# Mutating an antibody Fv against a Burkholderiales heavy metal transporter

The target was a heavy metal transporter from Burkholderiales.

Target sequence, possibly a single domain: MIKLSIPDMSCGHCAGVITKTIKELDHDAVIAFDMPARTALLNTTAAQERVVASLADAGYPATVAR

Starting Fv, numbered sequentially along each chain: VH: EVQLVESGGGLVQPGGSLRLSCAASGLTISRYEMSWVRQAPGKGLEWVSVFSALDNTANADSVKGRFTISRDNSKNTLYLQMNSLRAEDTAVYYCARVLGKGRFDVWGQGTTVTVSS VL: DIQMTQSPSSLSASVGDRVTITCRASQSIGDDLNWYQQKPGKAPKLLIYAASTLQSGVPSRFSGSGSGTDFTLTISSLQPEDFAIYYCQEMNLEKLRATFGPGTKVDIK

Predicted structure:
């Protein structure tokens, strides 16, 4: 379980793009968004480093939160 | 190194048609919002059209019904089909990538369209 | 649609001057406001996004502030390469519509 901070995620469209990006890495990933907090909870088999890199490439830089 | 290269501009008579191309390298265009922005001589920037990363499209009201944005993922190329061209469509047309917060972070060099009799 | 205005429409300044440009949106856009620089014959270049975030590779003399409807771009000490036209821009990604401001020209005094 990884918590991501995604400050540029401001709307449902942004969440849709982020979902598409993560599903390209792991089709079975489970994602829960907290739009007011601009965070996502992620359950995935994809490496954390690859998730962060792919989100940055998609224009939604993310940091790992605790 | 990300690069966008527009082509297909030229001189066309009013009522004519033209198709602009934007070839991308260093990025996969299907992952991003891709947009056309134009600039008439001596004027400011005007947003024209967008193809979203979720496969939706939208056009500015000034070109609605006349212009169609499309893409070919196998060629990594964005298109703008322009029909029923008018003198006010005369501009440099830029292709751009759009990221979060609606920022246009990568731009091509532009291609010039002149609509004149 | 959102109307955007910029003030002033043009200004003249000397190297070393502090320059301030304002942008106003016809309704609240939160911090979804971006700034661009354009030099003659060139494509626009992104300077600042989300009102105040400096784009990678942009000199720190550029800064942005504001939220809601009123936004400011500041150049703390104008350099010879900063003479250009500056545009603000918003985009509503939910509606897939964008608007650029009319531009502010910064000229050599």

Every structure and every effect on binding described here was computed, not measured in an experiment.

## Heavy R103I

The first candidate put isoleucine in place of heavy Arg103, a CDR-H3 residue that formed a salt bridge with target Asp8. Here R103I lowered predicted binding, and the starting design remained the baseline. The mutant could not be placed reliably on the target, so its contacts were unknown. Isoleucine carries no charge, which made loss of the salt bridge the likely cost.

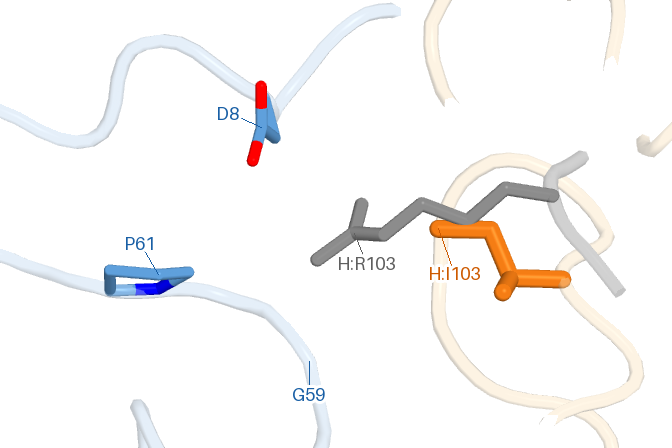
Heavy R103I, with the old side chain in gray, the new one in orange, and target Asp8, Gly59 and Pro61 in blue. In every panel, a dashed line is a polar contact in that particular model; the text goes by what most predictions agree on, which may be fewer bonds.

## Heavy Y32E

Heavy Tyr32 in CDR-H1 hydrogen-bonded to both the backbone and side chain of target Asp57 and rested against Asp57 and Ala58. The predicted effect of Y32E on binding was unfavorable. No dependable model of the complex emerged, but glutamate would remove the ring and bring a negative charge near an aspartate, both plausible penalties.

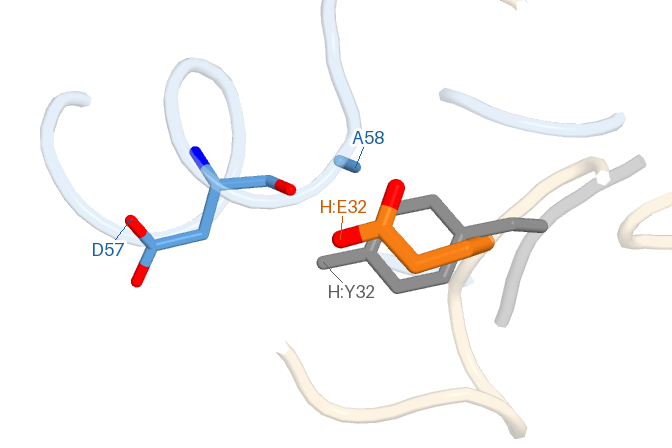
Heavy Y32E beside target Asp57 and Ala58.

## Heavy L54E

Heavy Leu54 in CDR-H2 lay against the helical target residues His13, Gly16 and Val17. Under L54E, the modelled interface became much weaker, and its geometry was uncertain. Glycine and valine offer a largely nonpolar surface, where a carboxylate would probably shed water with little in return.

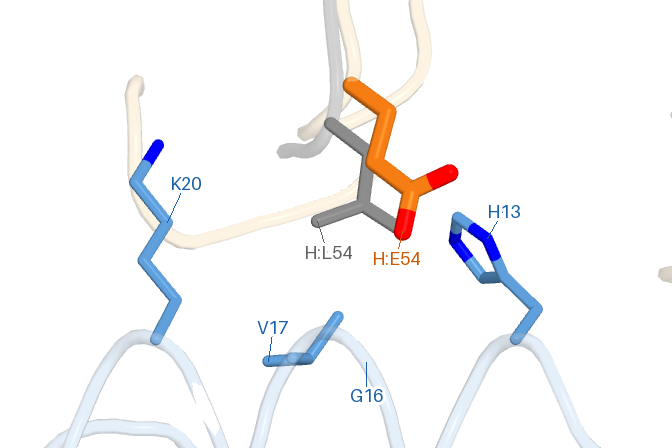
Heavy L54E with target His13, Gly16, Val17 and Lys20.

## Heavy L99R

Heavy Leu99 in CDR-H3 leaned on Gly59, in a target loop. L99R made predicted binding about the same, so leucine stayed. Arginine preserved the Gly59 contact and added a hydrogen bond to the backbone of target Ala56. An extra hydrogen bond need not help, since it may only replace one made with water.

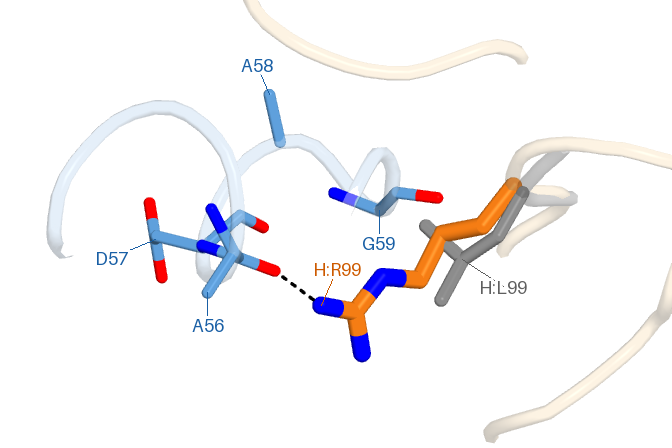
Heavy L99R alongside target Ala56 through Gly59.

## Heavy G100L

Heavy Gly100, the next CDR-H3 residue, only grazed target Gly59 and Tyr60. Here G100L sharply lowered predicted binding and left no trustworthy bound arrangement. Light contact does not guarantee spare room: leucine may have crowded the target, or the loop may have needed a backbone shape that glycine adopts more easily.

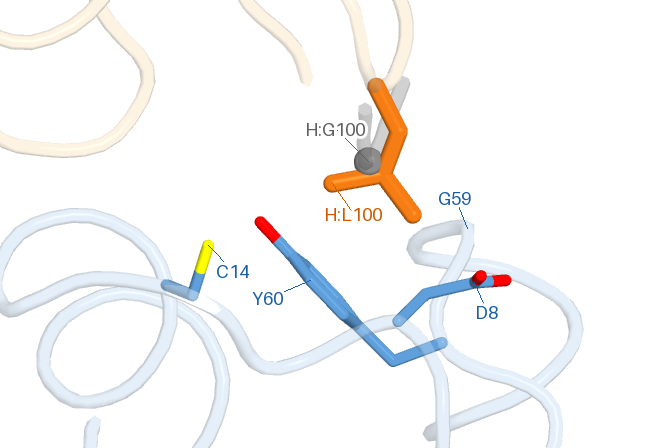
Heavy G100L among target Asp8, Cys14, Gly59 and Tyr60.

## Heavy K101R

Heavy Lys101 in CDR-H3 sat against target Asp8, close to the like charge of target Arg38. The computed effect of K101R on binding was favorable, and this candidate became the baseline.

Arginine kept the contact with Asp8, formed a salt bridge with it, and hydrogen-bonded to the backbone of target Pro7. Its longer side chain ends in a flat group with several hydrogen-bond donors, which probably let it engage both partners at once. Target Arg38 remained close, so the gain apparently came despite that repulsion.

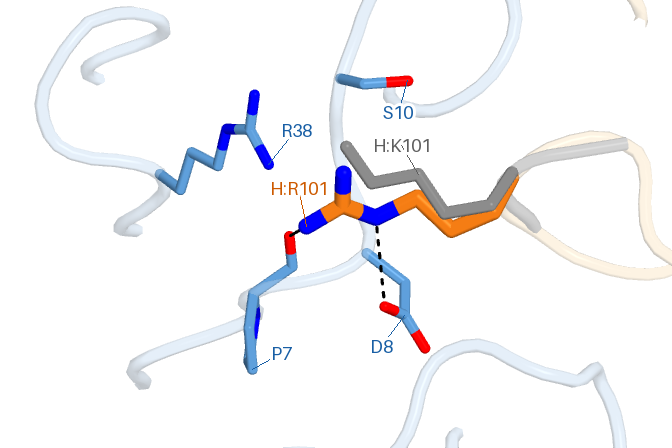
Heavy K101R with target Pro7, Asp8, Ser10 and Arg38.

## Heavy L99K

With K101R carried forward, this candidate put lysine at heavy Leu99, the neighbor of target Gly59. Under L99K, the predicted interface became neither clearly stronger nor weaker, and leucine was retained. Lysine still lay against Gly59, although heavy Arg31 lost its salt bridge with target Glu24. As with arginine, a long hydrocarbon stem seemed able to stand in for leucine.

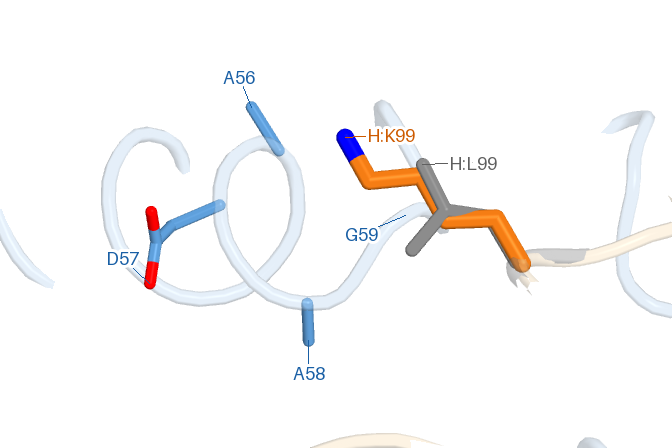
Heavy L99K near target Ala56 through Gly59.

## Heavy G100M

Methionine next replaced heavy Gly100, which made only faint contact with target Gly59 and Tyr60. G100M made predicted binding far weaker, and the complex could not be modelled with confidence. Methionine is unbranched and more flexible than leucine, so their shared outcome suggested that this position tolerated bulk poorly, whatever its shape.

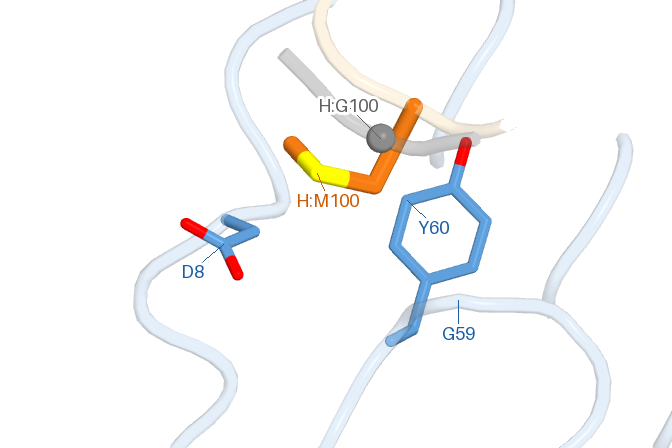
Heavy G100M with target Asp8, Gly59 and Tyr60.

## Heavy A53Q

Heavy Ala53 in CDR-H2 used its backbone to hydrogen-bond with target Lys20. Here A53Q greatly lowered predicted binding.

Glutamine kept that bond, reached target Val17, and gained a hydrogen bond to the backbone of target Ala58. Elsewhere, however, heavy Ser30 lost its backbone hydrogen bond to target Lys20, heavy Arg31 its salt bridge with target Glu24, and heavy Leu99 its packing against target Gly59. The larger side chain probably shifted the whole fit, so that local gains came at the expense of the other heavy-chain loops.

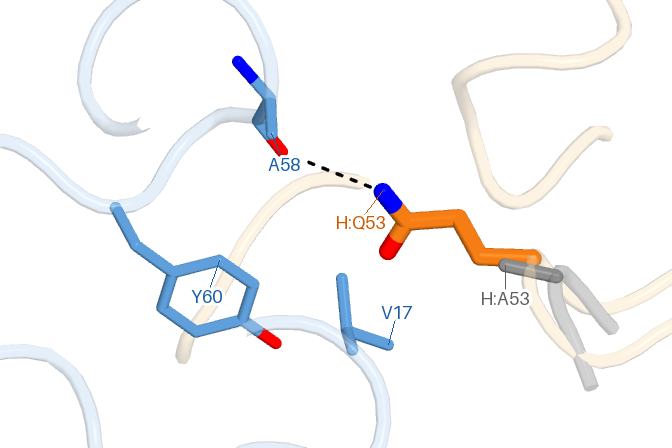
Heavy A53Q beside target Val17, Ala58 and Tyr60.

## Light E94H

Light Glu94 in CDR-L3 hydrogen-bonded to the backbone of target Gly12 and His13. The predicted effect of E94H on binding was unfavorable. Histidine lost those bonds and merely brushed target Cys11 and His13. Gly12 and His13 begin a helix, where backbone NH groups typically lack partners, so a negatively charged acceptor such as glutamate was probably the better match.

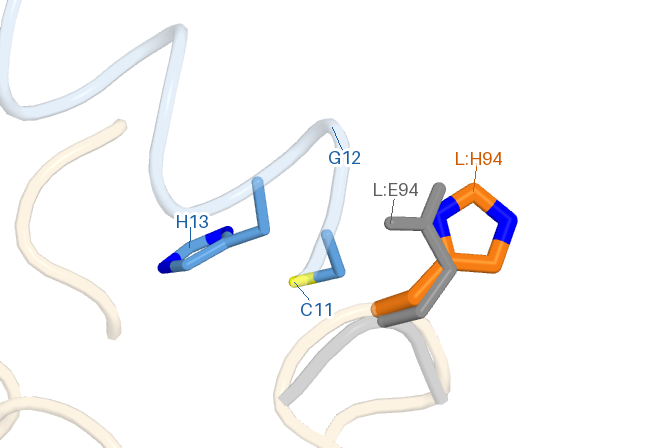
Light E94H with target Cys11, Gly12 and His13.

## Heavy R101Y

This mutation exchanged heavy Arg101, which bridged to target Asp8 and bonded to the backbone of target Pro7, for tyrosine. Under R101Y, the computed interface became much weaker, with no reliable placement to inspect. Tyrosine is large and can donate a hydrogen bond, but it lacks the positive charge that likely mattered beside Asp8.

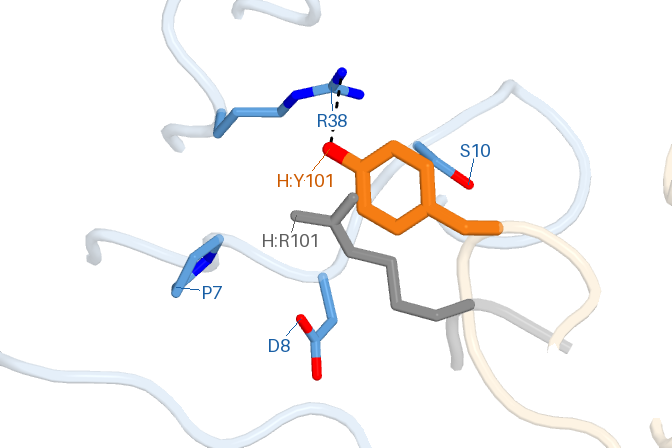
Heavy R101Y near target Pro7, Asp8, Ser10 and Arg38.

## Heavy L99P

Proline took the place of heavy Leu99, which rested on target Gly59. L99P made predicted binding weaker. Proline scarcely reached Gly59, and heavy Tyr32 lost its hydrogen bond to the side chain of target Asp57. Unlike arginine and lysine, proline is short and constrains the backbone, so it may have both withdrawn a contact and disturbed the neighboring loop.

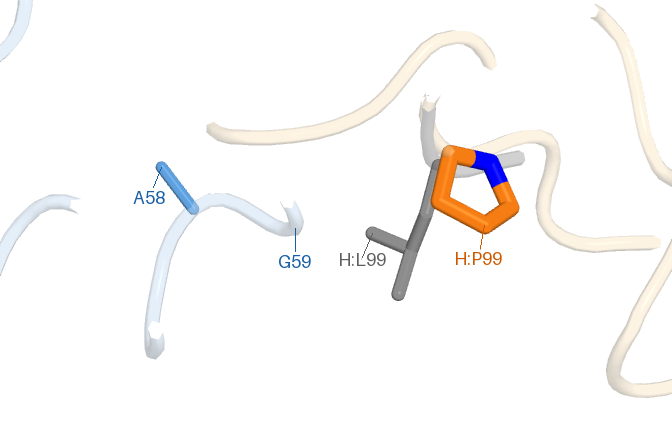
Heavy L99P beside target Ala58 and Gly59.

## Light L96T

Light Leu96 in CDR-L3 made only glancing contact with target His13. Here L96T lowered predicted binding. Threonine had no consistent contact with the target, but so small a change did not readily explain the result. Leucine may have helped support the antibody's own loops.

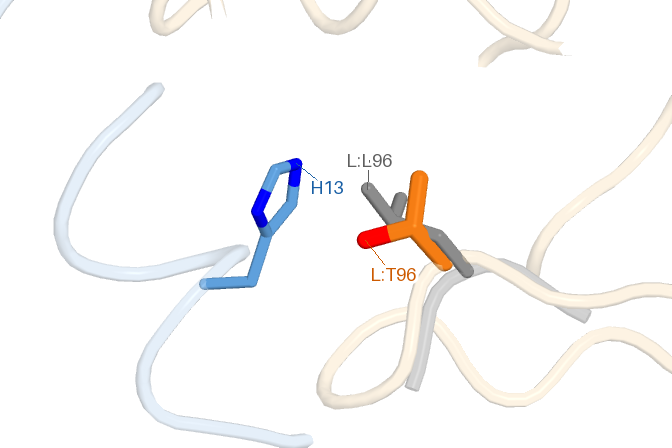
Light L96T with target His13.

## Heavy R101S

Serine replaced heavy Arg101, the partner of target Pro7 and Asp8. The predicted effect of R101S on binding was strongly unfavorable, and the bound geometry remained unresolved. A small neutral residue had now fared as poorly as a large one, which suggested a need for positive charge on a long side chain.

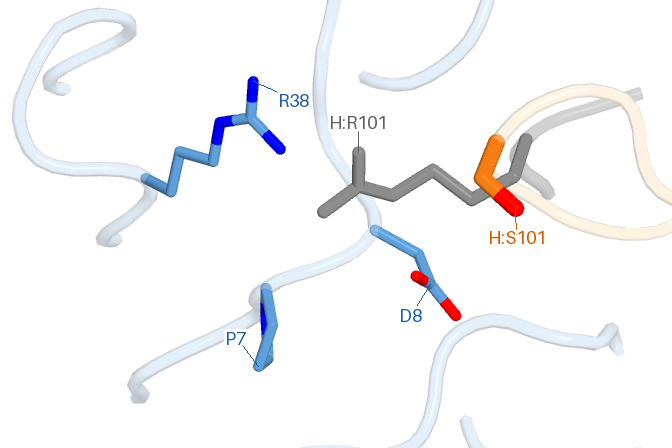
Heavy R101S with target Pro7, Asp8 and Arg38.

## Heavy L54K

Lysine was substituted for heavy Leu54, which covered target His13, Gly16 and Val17. L54K made predicted binding much weaker. Lysine held on to His13 but lost the packing with Gly16 and Val17. Since glutamate had also done badly, this patch appeared to prefer a nonpolar partner over either charge.

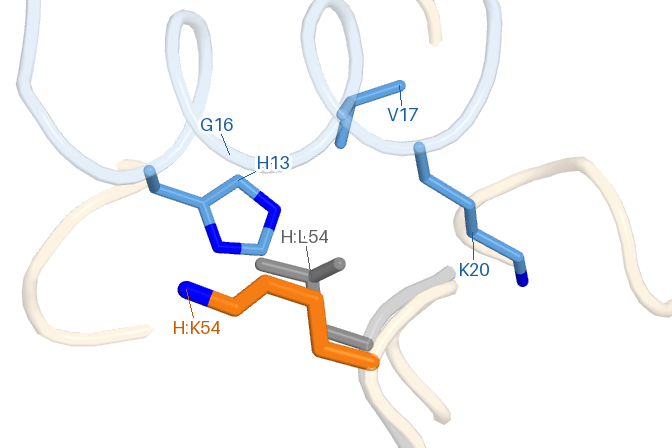
Heavy L54K alongside target His13, Gly16, Val17 and Lys20.

## Heavy E33D

Heavy Glu33 in CDR-H1 hydrogen-bonded to target His13 and lay against it. Here E33D greatly raised predicted binding, and the candidate became the baseline.

Aspartate made the same kinds of contact with His13, so the contacts alone did not explain the gain. It keeps the charge but is one methylene shorter, and may have fitted with less strain or given up less freedom of movement.

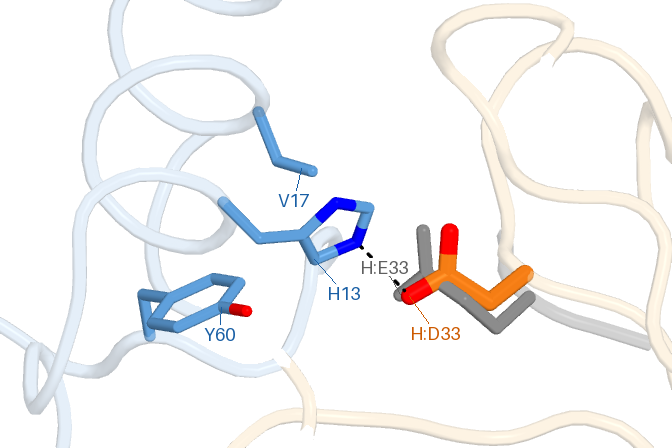
Heavy E33D with target His13, Val17 and Tyr60.

## Heavy E33D+K101R

The best design overall carried heavy E33D+K101R. Its predicted binding was far better than that of the starting Fv, and its interface was modelled with confidence.

Final sequence: VH: EVQLVESGGGLVQPGGSLRLSCAASGLTISRYDMSWVRQAPGKGLEWVSVFSALDNTANADSVKGRFTISRDNSKNTLYLQMNSLRAEDTAVYYCARVLGRGRFDVWGQGTTVTVSS VL: DIQMTQSPSSLSASVGDRVTITCRASQSIGDDLNWYQQKPGKAPKLLIYAASTLQSGVPSRFSGSGSGTDFTLTISSLQPEDFAIYYCQEMNLEKLRATFGPGTKVDIK

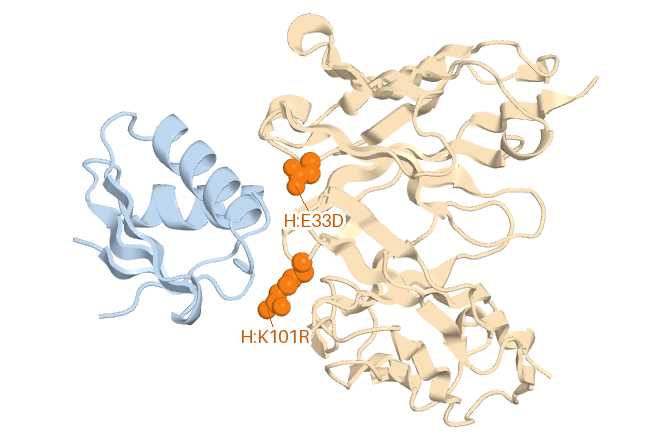
The whole final complex, with the target in pale blue, the binder in pale orange, and the side chains of heavy E33D+K101R as orange spheres.

## What this target wanted from a binder

Around target His13, the predictions favored a short acid at heavy 33, a nonpolar side chain such as leucine at heavy 54, and glutamate at light 94 to accept hydrogen bonds from the start of the helix. Leucine was also preferred to threonine at light 96, for unclear reasons.

At target Asp8, they favored long, positively charged side chains at heavy 101 and 103, with arginine ahead of lysine at 101. Heavy Tyr32 supplied hydrogen bonding and packing at target Asp57 and Ala58, while heavy 99 accepted leucine, arginine or lysine against target Gly59. Heavy Ser30 and Arg31 contacted target Lys20 and Glu24, respectively, but were never varied.

On the heavy chain, the predictions argued against charge at 54, an acid at 32, neutral replacements at 101 or 103, and proline at 99. They also favored keeping heavy Ala53 and Gly100 small, since every larger residue tried there carried a steep predicted cost.